The binder covered a surface of the target where two loops, one rich in exposed backbone groups and one carrying an arginine, met helices bearing methionine and leucine side chains. The target was a beta-lactamase hydrolase-like, phosphatase-like domain-containing protein from Alphaproteobacteria.

Target sequence: MDLRPITQDFTVSPQIDCADVPAIVEAGFRSILCNRPDGEDFGQTCYDEVAATAKAAGLEVRAVPIVSGQMTDADLNAFRAAIEDLPKPILAYCRTGTRCTMLWSMTKFTELGGDEVLRATSKAGYDMSGLIAQLERNQ

Starting binder sequence: QKKIKKFVKKLIKKMVKLEFKDEEEEFFEEIVEEVEDEDGEITEEEYDEMEDLFYLYVDVMLLLKQ

Computed backbone of the complex, before any changes:
Amino acid sequence: MDLRPITQDFTVSPQIDCADVPAIVEAGFRSILCNRPDGEDFGQTCYDEVAATAKAAGLEVRAVPIVSGQMTDADLNAFRAAIEDLPKPILAYCRTGTRCTMLWSMTKFTELGGDEVLRATSKAGYDMSGLIAQLERNQ
Amino acid sequence: QKKIKKFVKKLIKKMVKLEFKDEEEEFFEEIVEEVEDEDGEITEEEYDEMEDLFYLYVDVMLLLKQ
């Protein structure tokens, strides 16, 4: 299990498996957010299996699948609602954590500013400098 | 990791020129080739991550233009 904390309330991870759920509970997470569509890679554990295991362990679970190249306003709004509504701390996952991190950055940019988003995401091992440059240009 | 960072730097530098029509795949492959020329052969995992990142940034640019 490869946890990459961005804030106290929001942590990202590459793909997780059902076997990871006990450790996720023990680490104190209250919810899991899946940002990965099913069927991206051979042997990928599907959302329904992760969700069934997580719910049985007392976690709240939600899917907001993001398909690279097909992300919409509705996807972004669903992600924003999920991080607002889900009990914290949240563990979000996709293939590598990158999609989760980018959507979080877009969501928090206005509140935290570019410098704080870059600090938090860089500490988690993600380089959001390109995204922040685009967001700052668009202000 | 280093190849991915170089890919993103090249992508952001060149993205200003992208019209977001039928040129995306050619543009993506051009950047991949530049990274390969500079840093050596790209693994399948690296290629998949570069492809994901590329199309995520295309998505972001399109959403910001609205």

This 66-residue minibinder made nearly all its contacts through its third helix. Every structure and binding outcome here came from computation, and none was measured. Each variant was made from the best design so far and compared with it.

## Variant 1: Y57->Q

Binder Y57, in helix 3, lay against target M102, G130 and L131 and hydrogen-bonded to the L131 backbone. For the Y57->Q variant, binding was expected to be stronger than the starting design's. Glutamine kept the M102 and G130 contacts and engaged target Q134 instead of L131, partly through a backbone hydrogen bond. A slimmer polar side chain may have fitted this helix more easily. Q57 was carried forward.

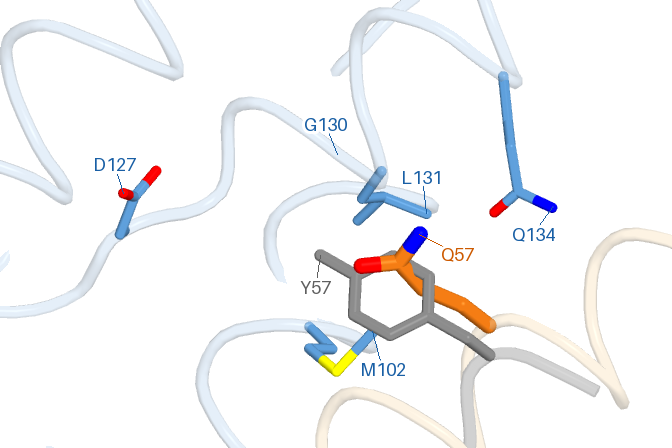
Y57->Q near target M102, G130, L131 and Q134, with the old side chain gray, the new one orange and target residues blue. Throughout, dashed lines are the polar contacts of just the one model drawn; the description keeps to bonds found in a majority of the models.

## Variant 2: D59->F and L63->M

Binder D59 hydrogen-bonded to the backbone of target loop residues G69, Q70 and M71, while L63 rested on target T72. Together, D59->F and L63->M left a weaker predicted binder and were dropped. F59 lay against M71 and T72, and M63 only grazed target D73 and L76. Phenylalanine cannot make aspartate's hydrogen bonds, a plausible cost, though neither substitution was tested alone.

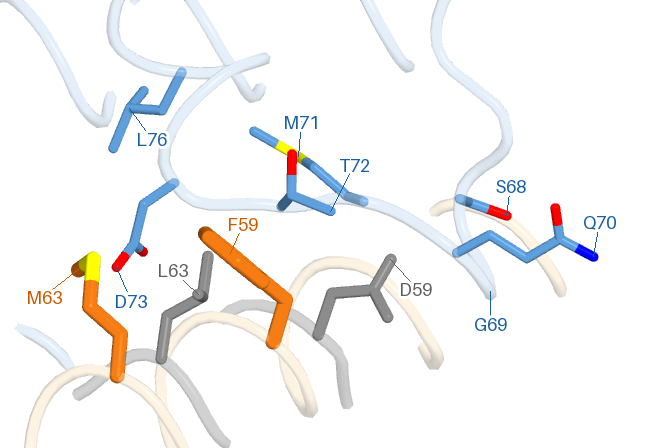
D59->F and L63->M beside target G69 to D73 and L76.

## Variant 3: E49->K and D59->Q

Binder E49 touched target T98, and D59 held the target's G69 loop. E49->K with D59->Q left the modelled hold on the target far looser, and the binder could not be placed reliably. Removing two negative charges and adding a positive one near target R95 and R99 may have been unfavorable.

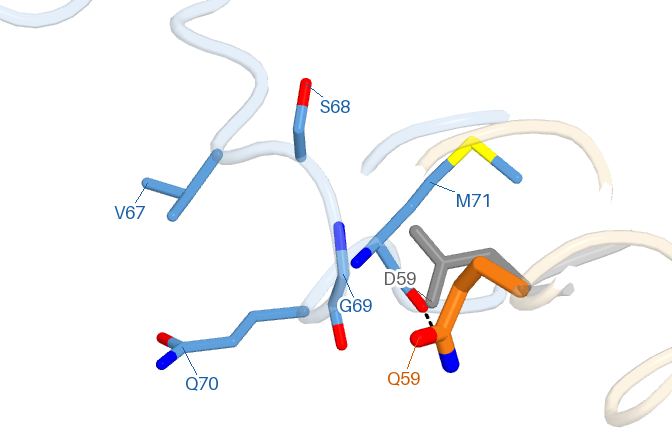
D59->Q beside target G69, Q70 and M71.

## Variant 4: Y55->Q

Binder Y55 covered target S68 and G69. When Y55->Q was introduced, the prediction was much looser binding. Glutamine touched the same pair, but contacts elsewhere disappeared, including binder L56 with target M71. Glycine leaves its backbone exposed, and a flat ring probably covered that surface better than a flexible amide.

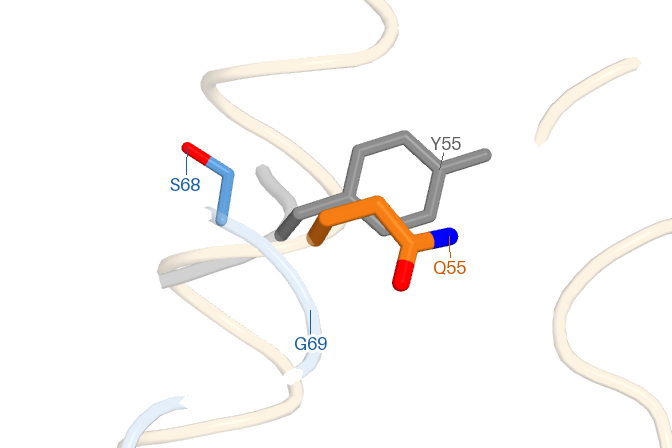
Y55->Q beside target S68 and G69.

## Variant 5: L53->S and L56->W

In the middle of helix 3, binder L53 touched target T98, and L56 sat among target M71, R99 and M102. For the variant with L53->S and L56->W, binding was expected to be far weaker. No dependable bound arrangement emerged. Serine may have removed useful nonpolar surface, tryptophan may have crowded the site, or both.

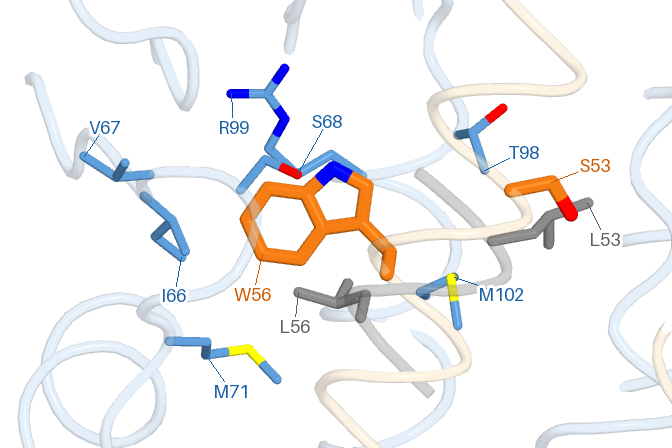
L53->S and L56->W near target M71, T98, R99 and M102.

## Variant 6: L56->I

Binder L56 still lay among target M71, R99 and M102. L56->I left the design a stronger binder in the prediction. Isoleucine kept those neighbors and added target S68, while binder Q57 came against target L131. Isoleucine matches leucine in size but branches nearer the backbone, so the gain probably came from shape. I56 joined Q57 in the best design so far.

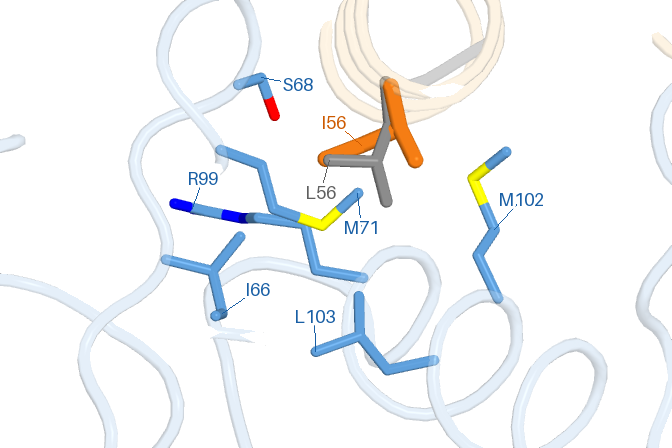
L56->I among target S68, M71, R99 and M102.

## Variant 7: E49->L and D59->K

Binder E49 now only brushed target T96, T98 and Y126, while D59 retained its loop hydrogen bonds. E49->L with D59->K left the computed hold much looser, with no trustworthy placement of the binder. Lysine cannot accept hydrogen bonds from backbone amides as aspartate can, which may explain part of the loss.

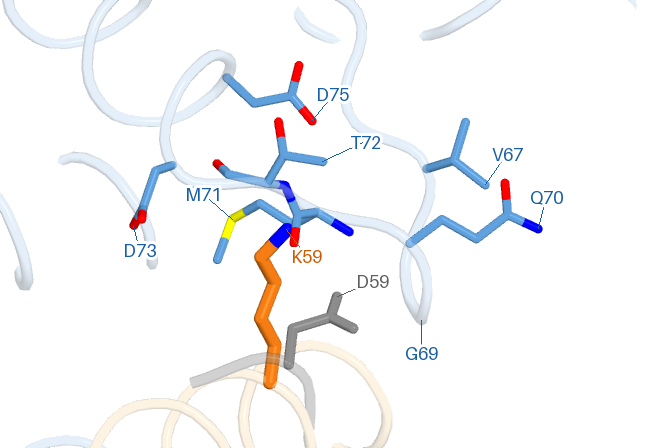
D59->K near target G69, Q70 and M71, with the variant laid onto the earlier design's pose.

## Variant 8: E49->L and L64->I

Binder E49 lay lightly against the target around T96, and L64, near the end of helix 3, touched target N138. Introducing E49->L and L64->I gave looser predicted binding. L49 made little contact, while I64 reached target Q134 and L135 as well as N138. Binder D52, however, lost its hydrogen bond to target S68 and its salt bridge to R99, which may have outweighed the added contacts.

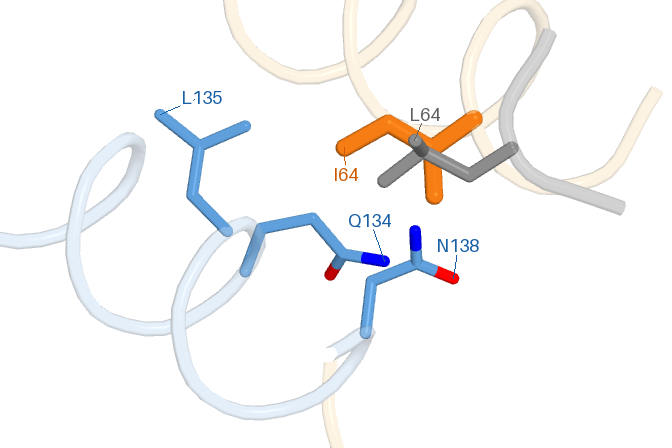
L64->I beside target Q134, L135 and N138.

## Variant 9: L53->W

Binder L53 nestled against target T98 and M102. For the L53->W variant, binding was expected to be much weaker than that of the best design so far. Tryptophan instead met target D127 and hydrogen-bonded to its backbone, while binder V8 lost D127 and binder D52 lost its bond to target S68. The ring was probably too large for leucine's place.

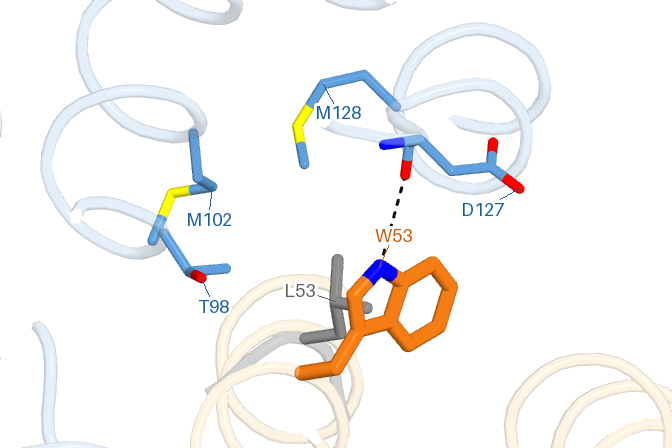
L53->W near target T98, M102 and D127.

## Variant 10: L63->N

Binder L63 rested on target T72. L63->N made the design a far weaker predicted binder. Asparagine touched target M71 instead, and binder D52 exchanged its links to target S68 and R99 for a hydrogen bond to T96. Leucine's nonpolar contact may have helped seat the whole helix.

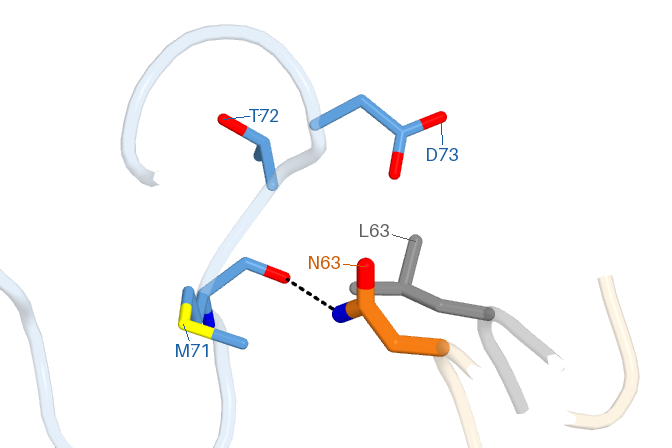
L63->N beside target M71, T72 and D73.

## Variant 11: V16->E and D48->Y

Binder V16, in helix 1, had no lasting target contact, while D48, in helix 3, formed a salt bridge with target R95. V16->E with D48->Y left the modelled hold tighter. E16 made no lasting contact either, and Y48 lay against R95. An aromatic ring can pair well with arginine's flat, charged end, but the effects of the two substitutions were not separated. Both were carried forward.

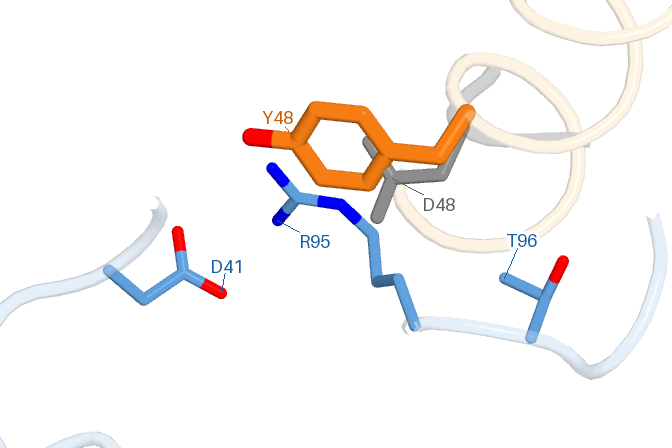
D48->Y near target D41, R95 and T96.

## Variant 12: E49->M

Binder E49 now leaned on target T96. When E49->M was introduced, predicted binding held about steady. Methionine kept T96 and added target Y126, suggesting that a long neutral side chain could stand in for glutamate here. The substitution was not kept.

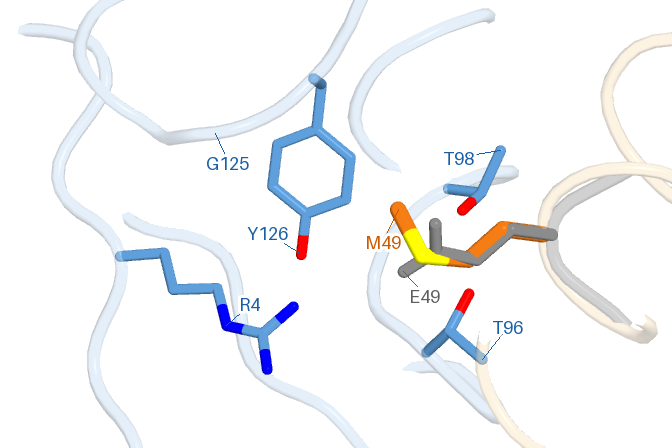
E49->M near target T96, T98 and Y126.

## Variant 13: E45->R

Binder E45, early in helix 3, formed a salt bridge with target R4. For the E45->R variant, binding was expected to be on par with that of the best design so far. Arginine paired with target D2 but sat near the like charge of R4, so attraction and repulsion may have offset each other. E45 stayed.

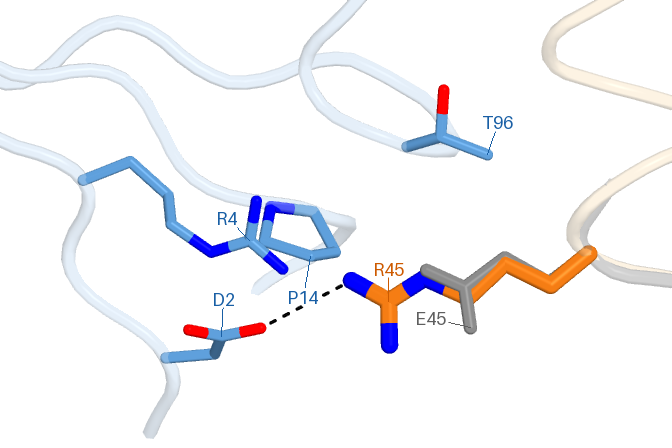
E45->R near target D2 and R4.

## Variant 14: K5->N

Binder K5, in helix 1, scarcely reached target D127. K5->N left an about equally good predicted binder and was not adopted. Asparagine hydrogen-bonded to D127, but such a peripheral bond probably offered little over bonding to water.

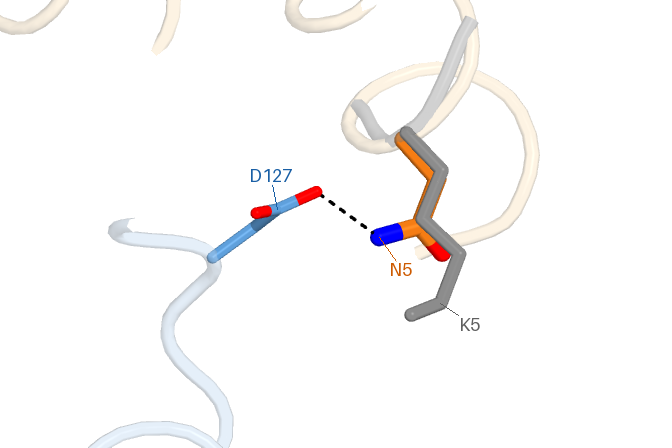
K5->N beside target D127.

## Variant 15: E45->R and E49->M

Binder E45 paired with target R4, and E49 touched target T96. Combining E45->R and E49->M left the computed hold far looser, and the binder's position became uncertain. Each substitution had been tolerated alone, so their effects did not simply add. Perhaps this end of the helix needed some negative charge near the target's arginines.

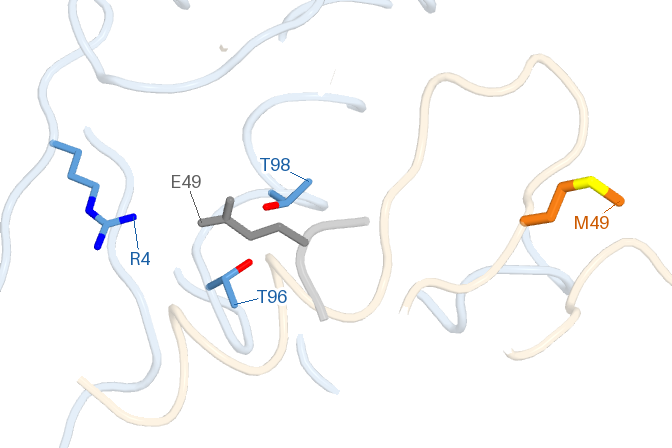
E49->M near target R4, T96 and T98, with the variant laid onto the earlier design's pose.

## Variant 16: E49->D

Binder E49 remained against target T96. Introducing E49->D produced much looser predicted binding. Aspartate hydrogen-bonded to target T96 and T98, but binder V8 and I12 lost target D127 and G130, and binder Q57 lost a bond to the target's L131 backbone. The shorter side chain may have drawn the binder toward the threonines at the expense of the other side.

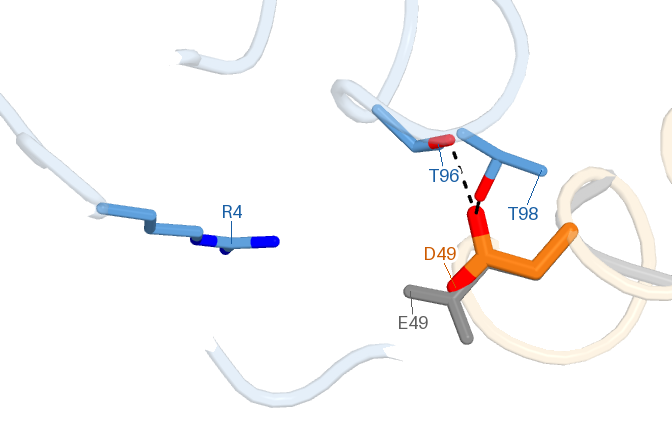
E49->D near target R4, T96 and T98.

## Variant 17: E45->R and D59->W

Binder E45 bridged to target R4, and D59 gripped the target backbone from G69 to M71. For the variant with E45->R and D59->W, binding was expected to be far weaker. No reliable complex was modelled. Bulky tryptophan probably could not replace aspartate at the loop, although E45->R, tolerated alone, may also have contributed.

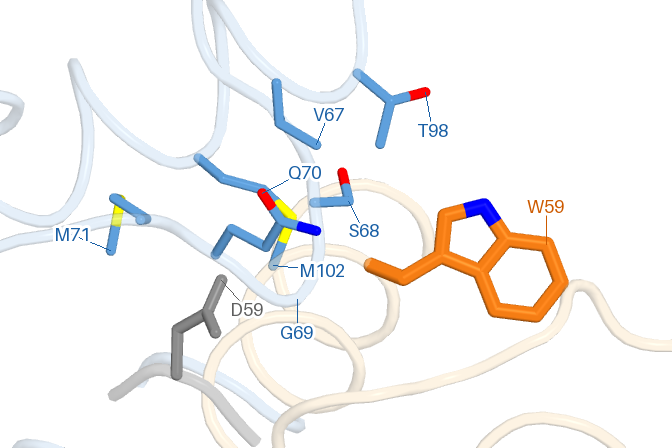
D59->W near target G69, Q70 and M71, with the variant laid onto the earlier design's pose.

## Variant 18: D59->E and L64->R

Binder D59 held the same loop, and L64 touched target N138. D59->E with L64->R left a weaker predicted binder, so neither was kept. Glutamate preserved the loop hydrogen bonds, but R64 lay against the positively charged target R137, and binder Q57 lost target L131. Charge repulsion, glutamate's extra length or both could have been responsible.

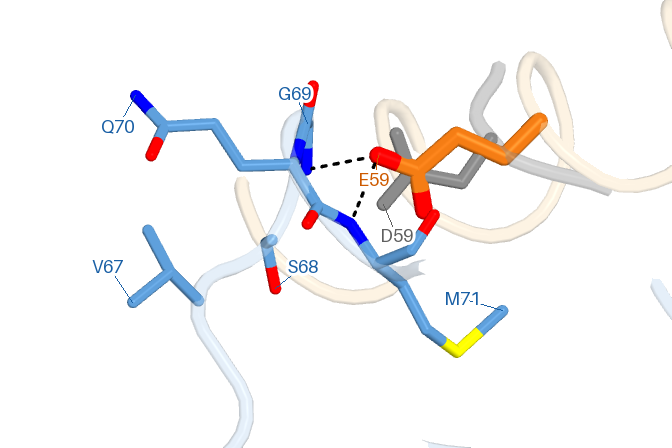
D59->E beside target G69, Q70 and M71.

## What the predictions favored

The best design overall was variant 11, carrying V16->E, D48->Y, L56->I and Y57->Q. Its predicted binding was far stronger than the starting design's.

Final binder sequence: QKKIKKFVKKLIKKMEKLEFKDEEEEFFEEIVEEVEDEDGEITEEEYYEMEDLFYIQVDVMLLLKQ

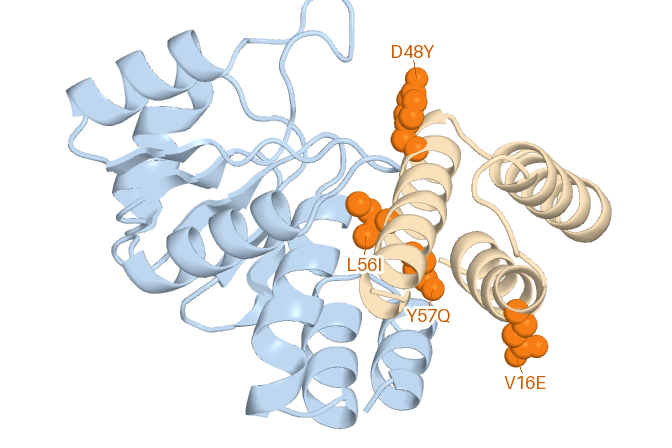
The final complex, with the target pale blue, the binder pale orange and side chains that differ from the start as orange spheres.

The predictions favored a helix with medium-sized nonpolar side chains at its center: leucine at binder position 53 against target T98 and M102, and isoleucine at 56 among target S68, M71, R99 and M102. Around these they favored tyrosine at 55 over target S68 and G69, glutamine at 57 along target G130, L131 and Q134, and leucine at 63 by target T72. Tyrosine at 48 appeared to suit target R95, though it arrived together with binder E16.

Two binder aspartates seemed to anchor the helix. D59 bonded to the target's loop backbone, and every variant replacing it fared worse, although each carried a second substitution. D52 linked target S68 and R99; it was never substituted, but several weaker predicted binders had lost some of those contacts. Binder positions 5, 45 and 49 each tolerated a single substitution without gain.

The predictions argued against tryptophan at binder position 53, polar amides at 55 or 63, aspartate at 49, and replacing the glutamates at 45 and 49 together with arginine and methionine. A new local hydrogen bond was no assurance of improvement, particularly when contacts elsewhere were lost.